Designing an antibody Fv against an ABC transporter domain-containing protein

The target is an ABC transporter domain-containing protein from Euteleostomi, possibly a single domain of it: MGELTPVNGIRHAHRNLKIGYFSQHHVDQLDLNVCSIELLLNKFPGRNEEEYRHQLGGYGITGELATRPVASLSGGQKSRVAFAQMTMPW

The starting Fv, with heavy (H:) and light (L:) chains each numbered sequentially and target residues left unprefixed, is: VH: QVQLQQPGTDLVKPGASVKLSCKASGYNFNKLLIHWVKQRPGQGLEWIGNILPRNGFVNQNEKFKNKATLTVDKSSSTAYMHLSSLTSEDSAVYYCAIDLNYTLYWGQGTTLTVSS VL: DIVMTQSQKFMSTSVGDRVSVTCKASQNILNHLAWYQQKPGQSPKALIYSASNRQSGVPDRFTGSGSGTDFTLTISDVQSEDLTEYFCEQDFDDVLTFGGGTKLEIK

This is the structural model for those sequences.
């Protein structure tokens, strides 16, 4: 999906049907046993925790939410973790 | 096939406590959040909280943190909700539900009546 | 908490009609909105997930639409079994909230 772009707050890439489909597919592949920070660290190593928290914070995954097991997050929160992963700058 | 079995009714006196059960089958009990929801006639639905059975992690609505305590027994695949200091305002149908296929899948509910 | 408002508690309709039930969120919840049907004495049954996707086994006459704050459940060709209660639910954040419900009645 080439329509995902970083923006402040809610991402414009949240076009209803198409983005929802890609987000859900990405959510289904998340490792539910680890926290969101660890997900990003494992996929994009070499950054400090503050950088991963900044990325997650752009999707509303802040504070203790970023350190909880992904399995304990709501569906909307899991989707936002998946978007944070998909849009991580490299 | 997924089942969430709850007792149909329970009658208790004000000031007492009750432990409501939700016996799960047909899926990996440890994997999915179990939600508890209160429904009073004419007042809609209120989310009480959820619990992740794998490690007992609880998310709870602040409105219920002094009323409800959520636990699980992994060996019997059963979730429990303990309600304390019962009043007539606690009379309601209480559902357990799990996140399944992107929505909640609901048990049949327990009707709790708190009456003298 | 995110407040989910269904402004009509009751709506009158007839078998064969098209009816739309609305739900408004107090903040942007993207597409993290579900619709449920609840018949008297029964537990809720999921109809729509992610604002617009039908759950398995749900007839084509049920359609969800909207995003952000304004959502609609549309029932085309209303059947007698559809004359019951519908409510929305959001799971955008970690506190789930529900609409107050809309009951469809025979006209």
């Amino acid at each position: 999906m080439g329509e995902l772009t970083p923006v402040n707050g809610i991402r414009h890439a949240h076009r209803n049907l198409k983005i929802g489909y890609f987000s859900q597919h990405h959510v289904d592949q998340l490792d539910l046993n680890v926290c969101s920070i660890e997900l990003l660290l494992n996929k994009f190593p070499g950054r400090n925790e503050e950088e991963y928290r900044h990325q997650l914070g752009g999707y509303g995954i802040t504070g203790e939410l970023a350190t909880r097991p992904v399995a304990s997050l709501s569906g909307g929160q899991k989707s936002r973790v998946a978007f944070a992963q998909m849009t991580m700058p490299w | 096939q997924v089942q969430l079995q709850q007792p149909g009714t329970d009658l208790v006196k004000p000031g007492a406590s009750v432990k409501l059960s939700c016996k799960a089958s047909g899926y990996n009990f440890n994997k999915l959040l179990i939600h508890w929801v209160k429904q009073r006639p004419g007042q809609g639905l209120e989310w009480i909280g959820n619990i992740l059975p794998r490690n007992g992690f609880v998310n709870q609505n602040e409105k219920f943190k002094n009323k409800a305590t959520l636990t699980v027994d992994k060996s019997s695949s059963t979730a429990y909700m303990h309600l304390s200091s019962l009043t007539s305002e606690d009379s309601a149908v209480y559902y357990c539900a799990i996140d399944l296929n992107y929505t909640l899948y609901w048990g049949q509910g327990t009707t709790l009546t708190v009456s003298s | 908490d995110i407040v989910m408002t269904q402004s009509q508690k009751f709506m009158s309709t007839s078998v064969g009609d098209r009816v739309s039930v609305t739900c408004k969120a107090s903040q942007n919840i993207l597409n993290h909105l579900a619709w449920y049907q609840q018949k008297p004495g029964q537990s809720p049954k999921a109809l729509i997930y992610s604002a617009s996707n039908r759950q398995s086994g749900v007839p084509d006459r049920f359609t969800g639409s909207g995003s952000g704050t304004d959502f609609t459940l549309t029932i085309s060709d209303v059947q007698s079994e559809d004359l019951t209660e519908y409510f929305c639910e959001q799971d955008f954040d970690d506190v789930l909230t529900f609409g107050g419900g809309t009951k469809l009645e025979i006209k």

Every structure and every effect on binding described here is predicted by computation rather than measured.

1. With L:L30F, the predicted association of the binder with the target seems to hold. In CDR-L1, the leucine rests against target H14, whereas the phenylalanine lies against I19, and nearby L:H32 gains a hydrogen bond to S79. One hydrophobic side chain has replaced another and changed partners, apparently for no net benefit. The starting design remains the parent.

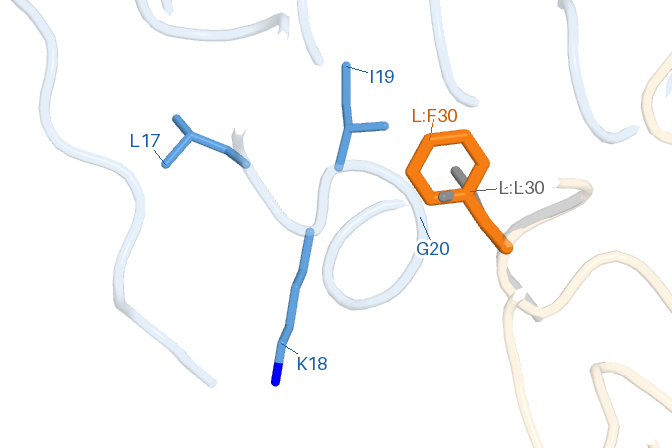
L:L30F near target L17, K18, I19 and G20, with the old binder laid onto the new pose; the old side chain is gray, the new one orange and the target's residues blue. In every panel, a dashed line is a polar contact in that particular model; only those that persist from model to model count as bonds in the text.

2. Following L:D91S, the binder is predicted to bind much more weakly. L:D91, in CDR-L3, uses its backbone to hydrogen bond with target S74 and with the backbone of G76. Serine has the same backbone atoms, yet the mutant cannot be placed reliably on the target. The aspartate side chain may therefore help hold this loop in register. The parent is kept.

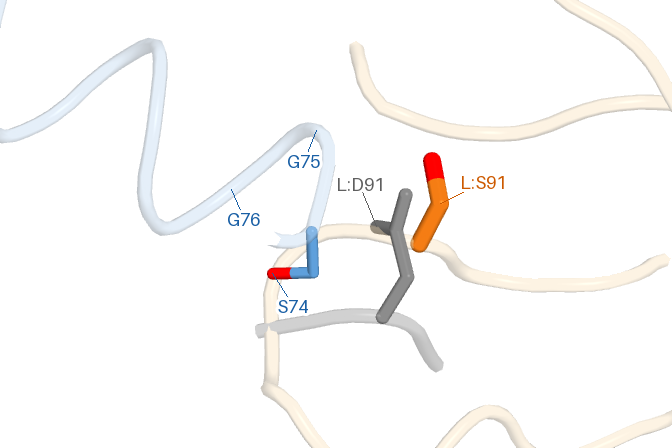
L:D91S beside target S74, G75 and G76.

3. Incorporating L:A51E and L:D91I together is expected to reduce affinity sharply. L:A51, in CDR-L2, has no consistent contact with the target, while L:D91 bonds to S74 and G76. No dependable bound structure emerges for the mutant. A branched, nonpolar isoleucine plausibly suits this polar stretch poorly, although the new glutamate could also contribute. Neither substitution is retained.

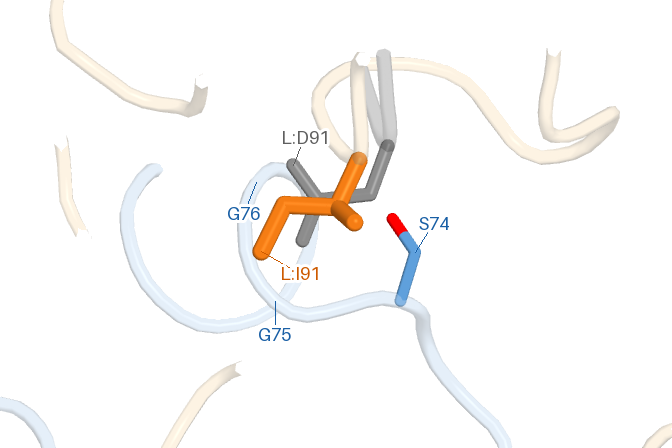
L:D91I beside target S74, G75 and G76.

4. The mutant L:V95P gives a predicted gain in affinity. Neither valine nor proline at this CDR-L3 position touches the target steadily, so the changes appear elsewhere. L:D93 gives up a backbone hydrogen bond to S74 and acquires a hydrogen bond to Q77 and a salt bridge with R80, while H:N59 loses its bond to the S72 backbone. Proline restricts backbone rotation, and it may settle the loop in a shape that presents L:D93 better. This mutant becomes the parent.

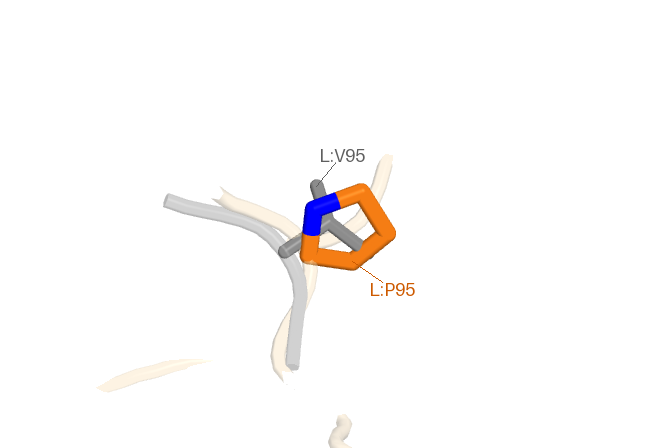
L:V95P, with no target residue close enough to be drawn.

5. With L:L30F and L:H32F, the modelled association deteriorates severely. In the current parent L:L30 has no lasting target contact, and L:H32 sits against G76. The binding position of the double mutant is uncertain. Since L:L30F alone is tolerated in the starting design, suspicion falls on the loss of the histidine, but this pair cannot settle the matter. The parent is unchanged.

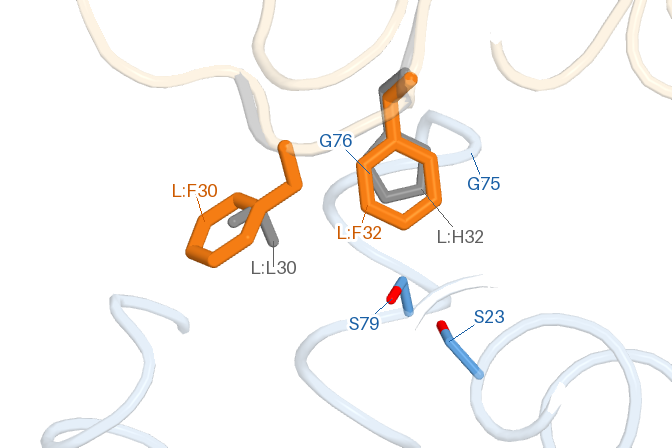
L:H32F and L:L30F laid onto the parent's pose, near target S23, G75, G76 and S79.

6. Following H:L52S and H:N59E, computed binding is far weaker. Both positions belong to CDR-H2, where H:L52 nestles against P69 and A71 and H:N59 only grazes R68. A glutamate might seem a natural partner for that arginine, but the mutant yields no trustworthy complex. Serine removes most of a hydrophobic side chain from a small nonpolar patch, which is one possible cause; the effects of the two substitutions cannot be separated. Both are discarded.

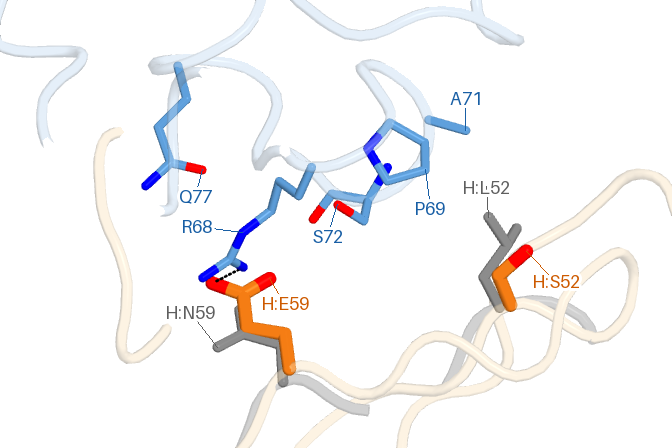
H:N59E and H:L52S near target R68, P69, A71, S72 and Q77.

7. Incorporating L:D91P should, by prediction, cut affinity steeply. In this parent, the L:D91 backbone bonds with S74, G75 and G76, and its side chain also accepts a hydrogen bond from the G75 backbone. Proline has neither a carboxylate nor an amide hydrogen, and its ring constrains the chain. The mutant finds no well-defined placement, as might be expected where the backbone itself does the recognizing. The aspartate stays.

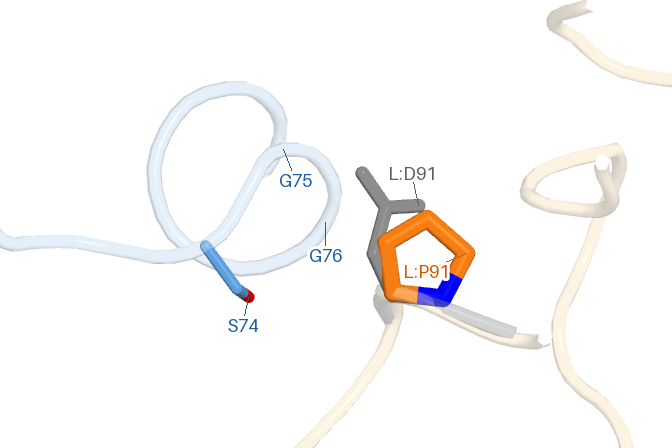
L:D91P laid onto the parent's pose, beside target S74, G75 and G76.

8. For the mutant L:H32F, the prediction is a large loss of affinity. The histidine lies against G76, which has no side chain and so lets the ring approach the target's backbone. Phenylalanine is somewhat larger and cannot hydrogen bond through its ring, and with it the complex is no longer modelled with confidence. Either difference could matter. This substitution alone is enough to account for the result of mutant 5, and the parent is kept.

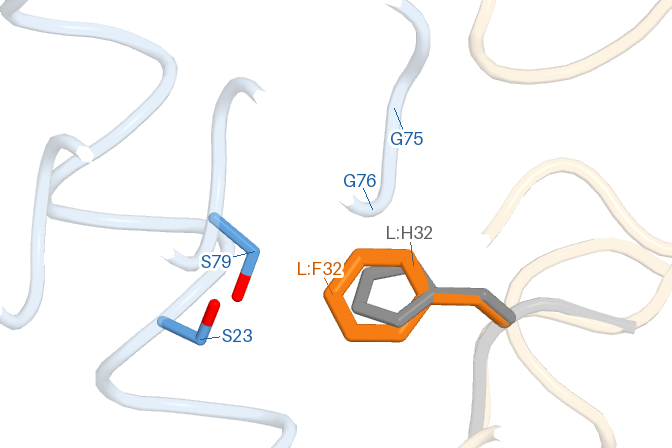
L:H32F laid onto the parent's pose, near target S23, G75, G76 and S79.

9. With L:D91S and L:L96H, the predicted association seems to deteriorate. The serine preserves the backbone bonds to S74, G75 and G76 but lacks the aspartate's side-chain bond to G75. At L:96, also in CDR-L3, histidine brushes S74 just as leucine does. Elsewhere, L:D94 loses a salt bridge with R68, H:F57 shifts from S72 to P69, H:N59 regains its bond to the S72 backbone, and L:H32 picks up contact with G75. The loss is milder than in mutant 2, but both the parent and L:96 differ, so the reason is open. Neither substitution is carried forward.

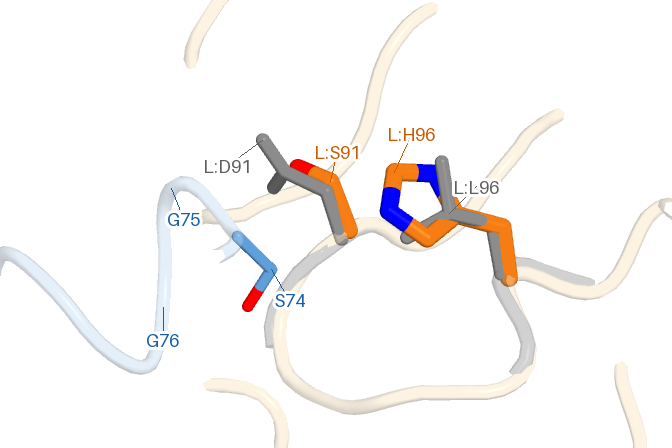
L:D91S and L:L96H beside target S74, G75 and G76.

10. Following L:D93K, the binder is expected to bind far more weakly. The aspartate hydrogen bonds to Q77 and forms a salt bridge with R80. Lysine reverses the charge next to that arginine, probably turning attraction into repulsion, and the mutant has no reliable bound arrangement. The parent stands.

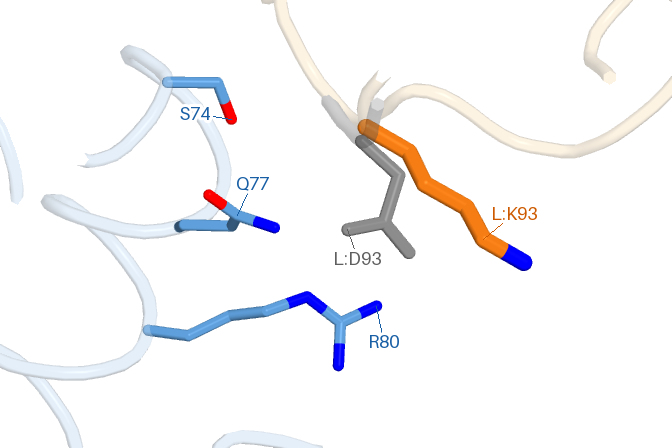
L:D93K near target S74, Q77 and R80.

11. Incorporating L:F92S and L:D94L greatly reduces the computed affinity. At L:92, serine keeps the backbone bonds to S74 and R80, but the ring's contact with R80 and the backbone bond to Q77 disappear. At L:94, a salt bridge with R68 gives way to a leucine touching S74, and the intervening L:D93 loses its bond to Q77. The heavy chain adds contacts with N33, P69 and the S72 backbone, evidently too little to compensate. Either substitution could be responsible, and both are dropped.

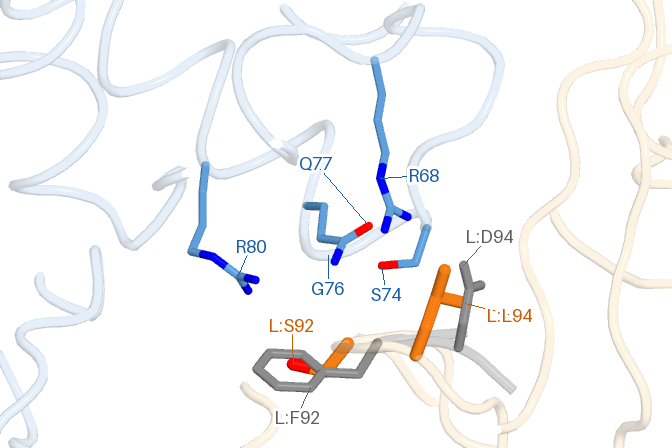
L:F92S and L:D94L among target R68, S74, G76, Q77 and R80.

12. The mutant H:N59Y shows a predicted loss of affinity. Tyrosine lies against R68 more fully than the asparagine does, but across the interface L:D91 loses its side-chain bond to G75. The bulky ring may nudge the binder away from its best fit at CDR-L3, so that a fuller local contact comes at a greater cost elsewhere. The asparagine is retained.

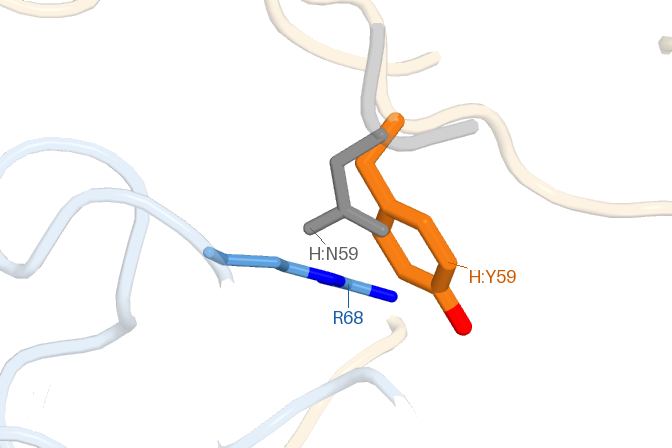
H:N59Y beside target R68.

13. With H:Y102S and L:F92M, the modelled association appears to hold. In CDR-H3, the tyrosine contacts Q24 and D28 and hydrogen bonds to D28, while the serine merely skims Q24. At L:92, methionine reproduces the phenylalanine's backbone bonds and its contact with R80. Unless the two effects cancel, this suggests that the tyrosine is dispensable and that L:92 can use a long nonpolar side chain without a ring. With no clear gain, the parent remains.

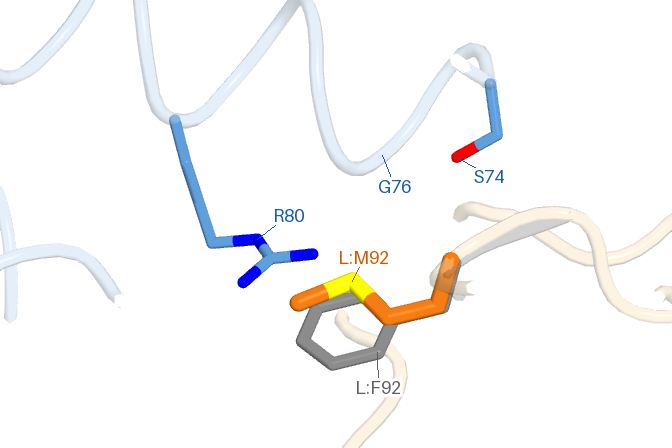
L:F92M near target S74, G76 and R80.

14. Following H:P53A and H:Y102R, the binder is predicted to bind more strongly. H:53, in CDR-H2, makes no steady target contact as either proline or alanine. The arginine keeps the contact with Q24 but loses those with D28, and no salt bridge appears despite their opposite charges. H:F57 gains contact with P69, perhaps because removing the proline relaxes its loop. The contacts do not clearly explain the gain, and neither substitution can be credited alone. This mutant becomes the parent.

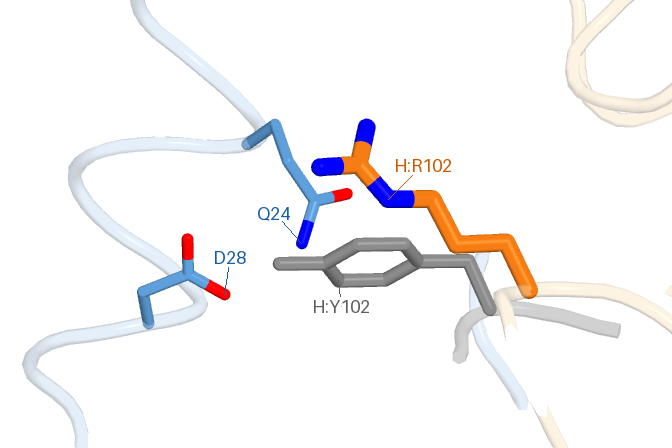
H:Y102R near target Q24 and D28.

15. Incorporating H:L33Y and H:R102L is predicted to lower affinity drastically. H:L33, in CDR-H1, sits against S72, and H:R102 against Q24. The mutant cannot be positioned on the target with any certainty. Tyrosine may be too large for the space at S72, or leucine may suit the polar surroundings of Q24 poorly. Both substitutions are rejected.

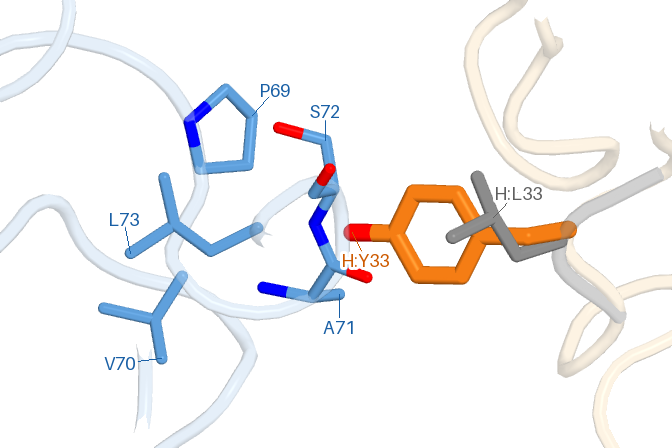
H:L33Y laid onto the parent's pose, near target P69, V70, A71, S72 and L73.

The best design overall is mutant 14, which carries L:V95P, H:P53A and H:Y102R. It has a confidently modelled interface and is predicted to bind far better than the starting design. Its sequence is: VH: QVQLQQPGTDLVKPGASVKLSCKASGYNFNKLLIHWVKQRPGQGLEWIGNILARNGFVNQNEKFKNKATLTVDKSSSTAYMHLSSLTSEDSAVYYCAIDLNRTLYWGQGTTLTVSS VL: DIVMTQSQKFMSTSVGDRVSVTCKASQNILNHLAWYQQKPGQSPKALIYSASNRQSGVPDRFTGSGSGTDFTLTISDVQSEDLTEYFCEQDFDDPLTFGGGTKLEIK

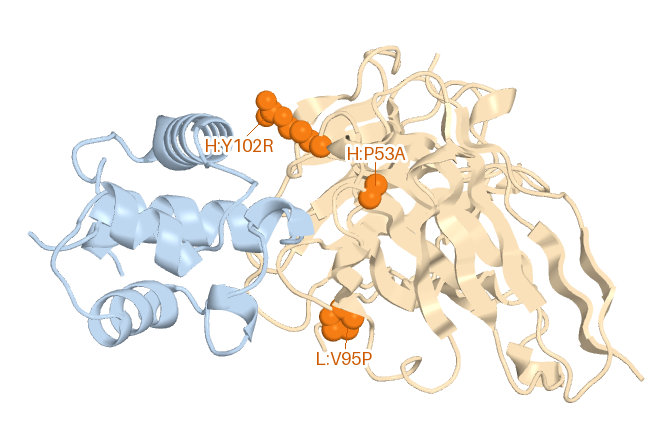
The final complex, with the target pale blue, the binder pale orange and the side chains that differ from the start shown as orange spheres.

For this target, the predictions favor a CDR-L3 whose backbone hydrogen bonds along S74 to Q77, with acidic side chains facing the nearby arginines. They prefer aspartate at L:91 against G75, at L:93 against Q77 and R80, and probably at L:94 against R68. L:92 appears to need a large nonpolar side chain, phenylalanine or methionine, to lie along R80. Proline at L:95 seems to support this arrangement indirectly, and histidine at L:32 suits the close approach to G76.

In the heavy chain, the favored design keeps leucines at H:33 and H:52 against S72, A71 and P69, with H:F57 covering R68, P69 and S72. H:R54 hydrogen bonds to N33, and the compact, polar H:N59 to R68. H:102 appears more adaptable, with arginine favored when combined with H:A53.

The predictions argue against replacing L:D91, placing a positive charge at L:93, or putting phenylalanine at L:32 or tyrosine at H:59. Shrinking H:L52 or L:F92 and enlarging H:L33 are also suspect, although each is tested only alongside another substitution.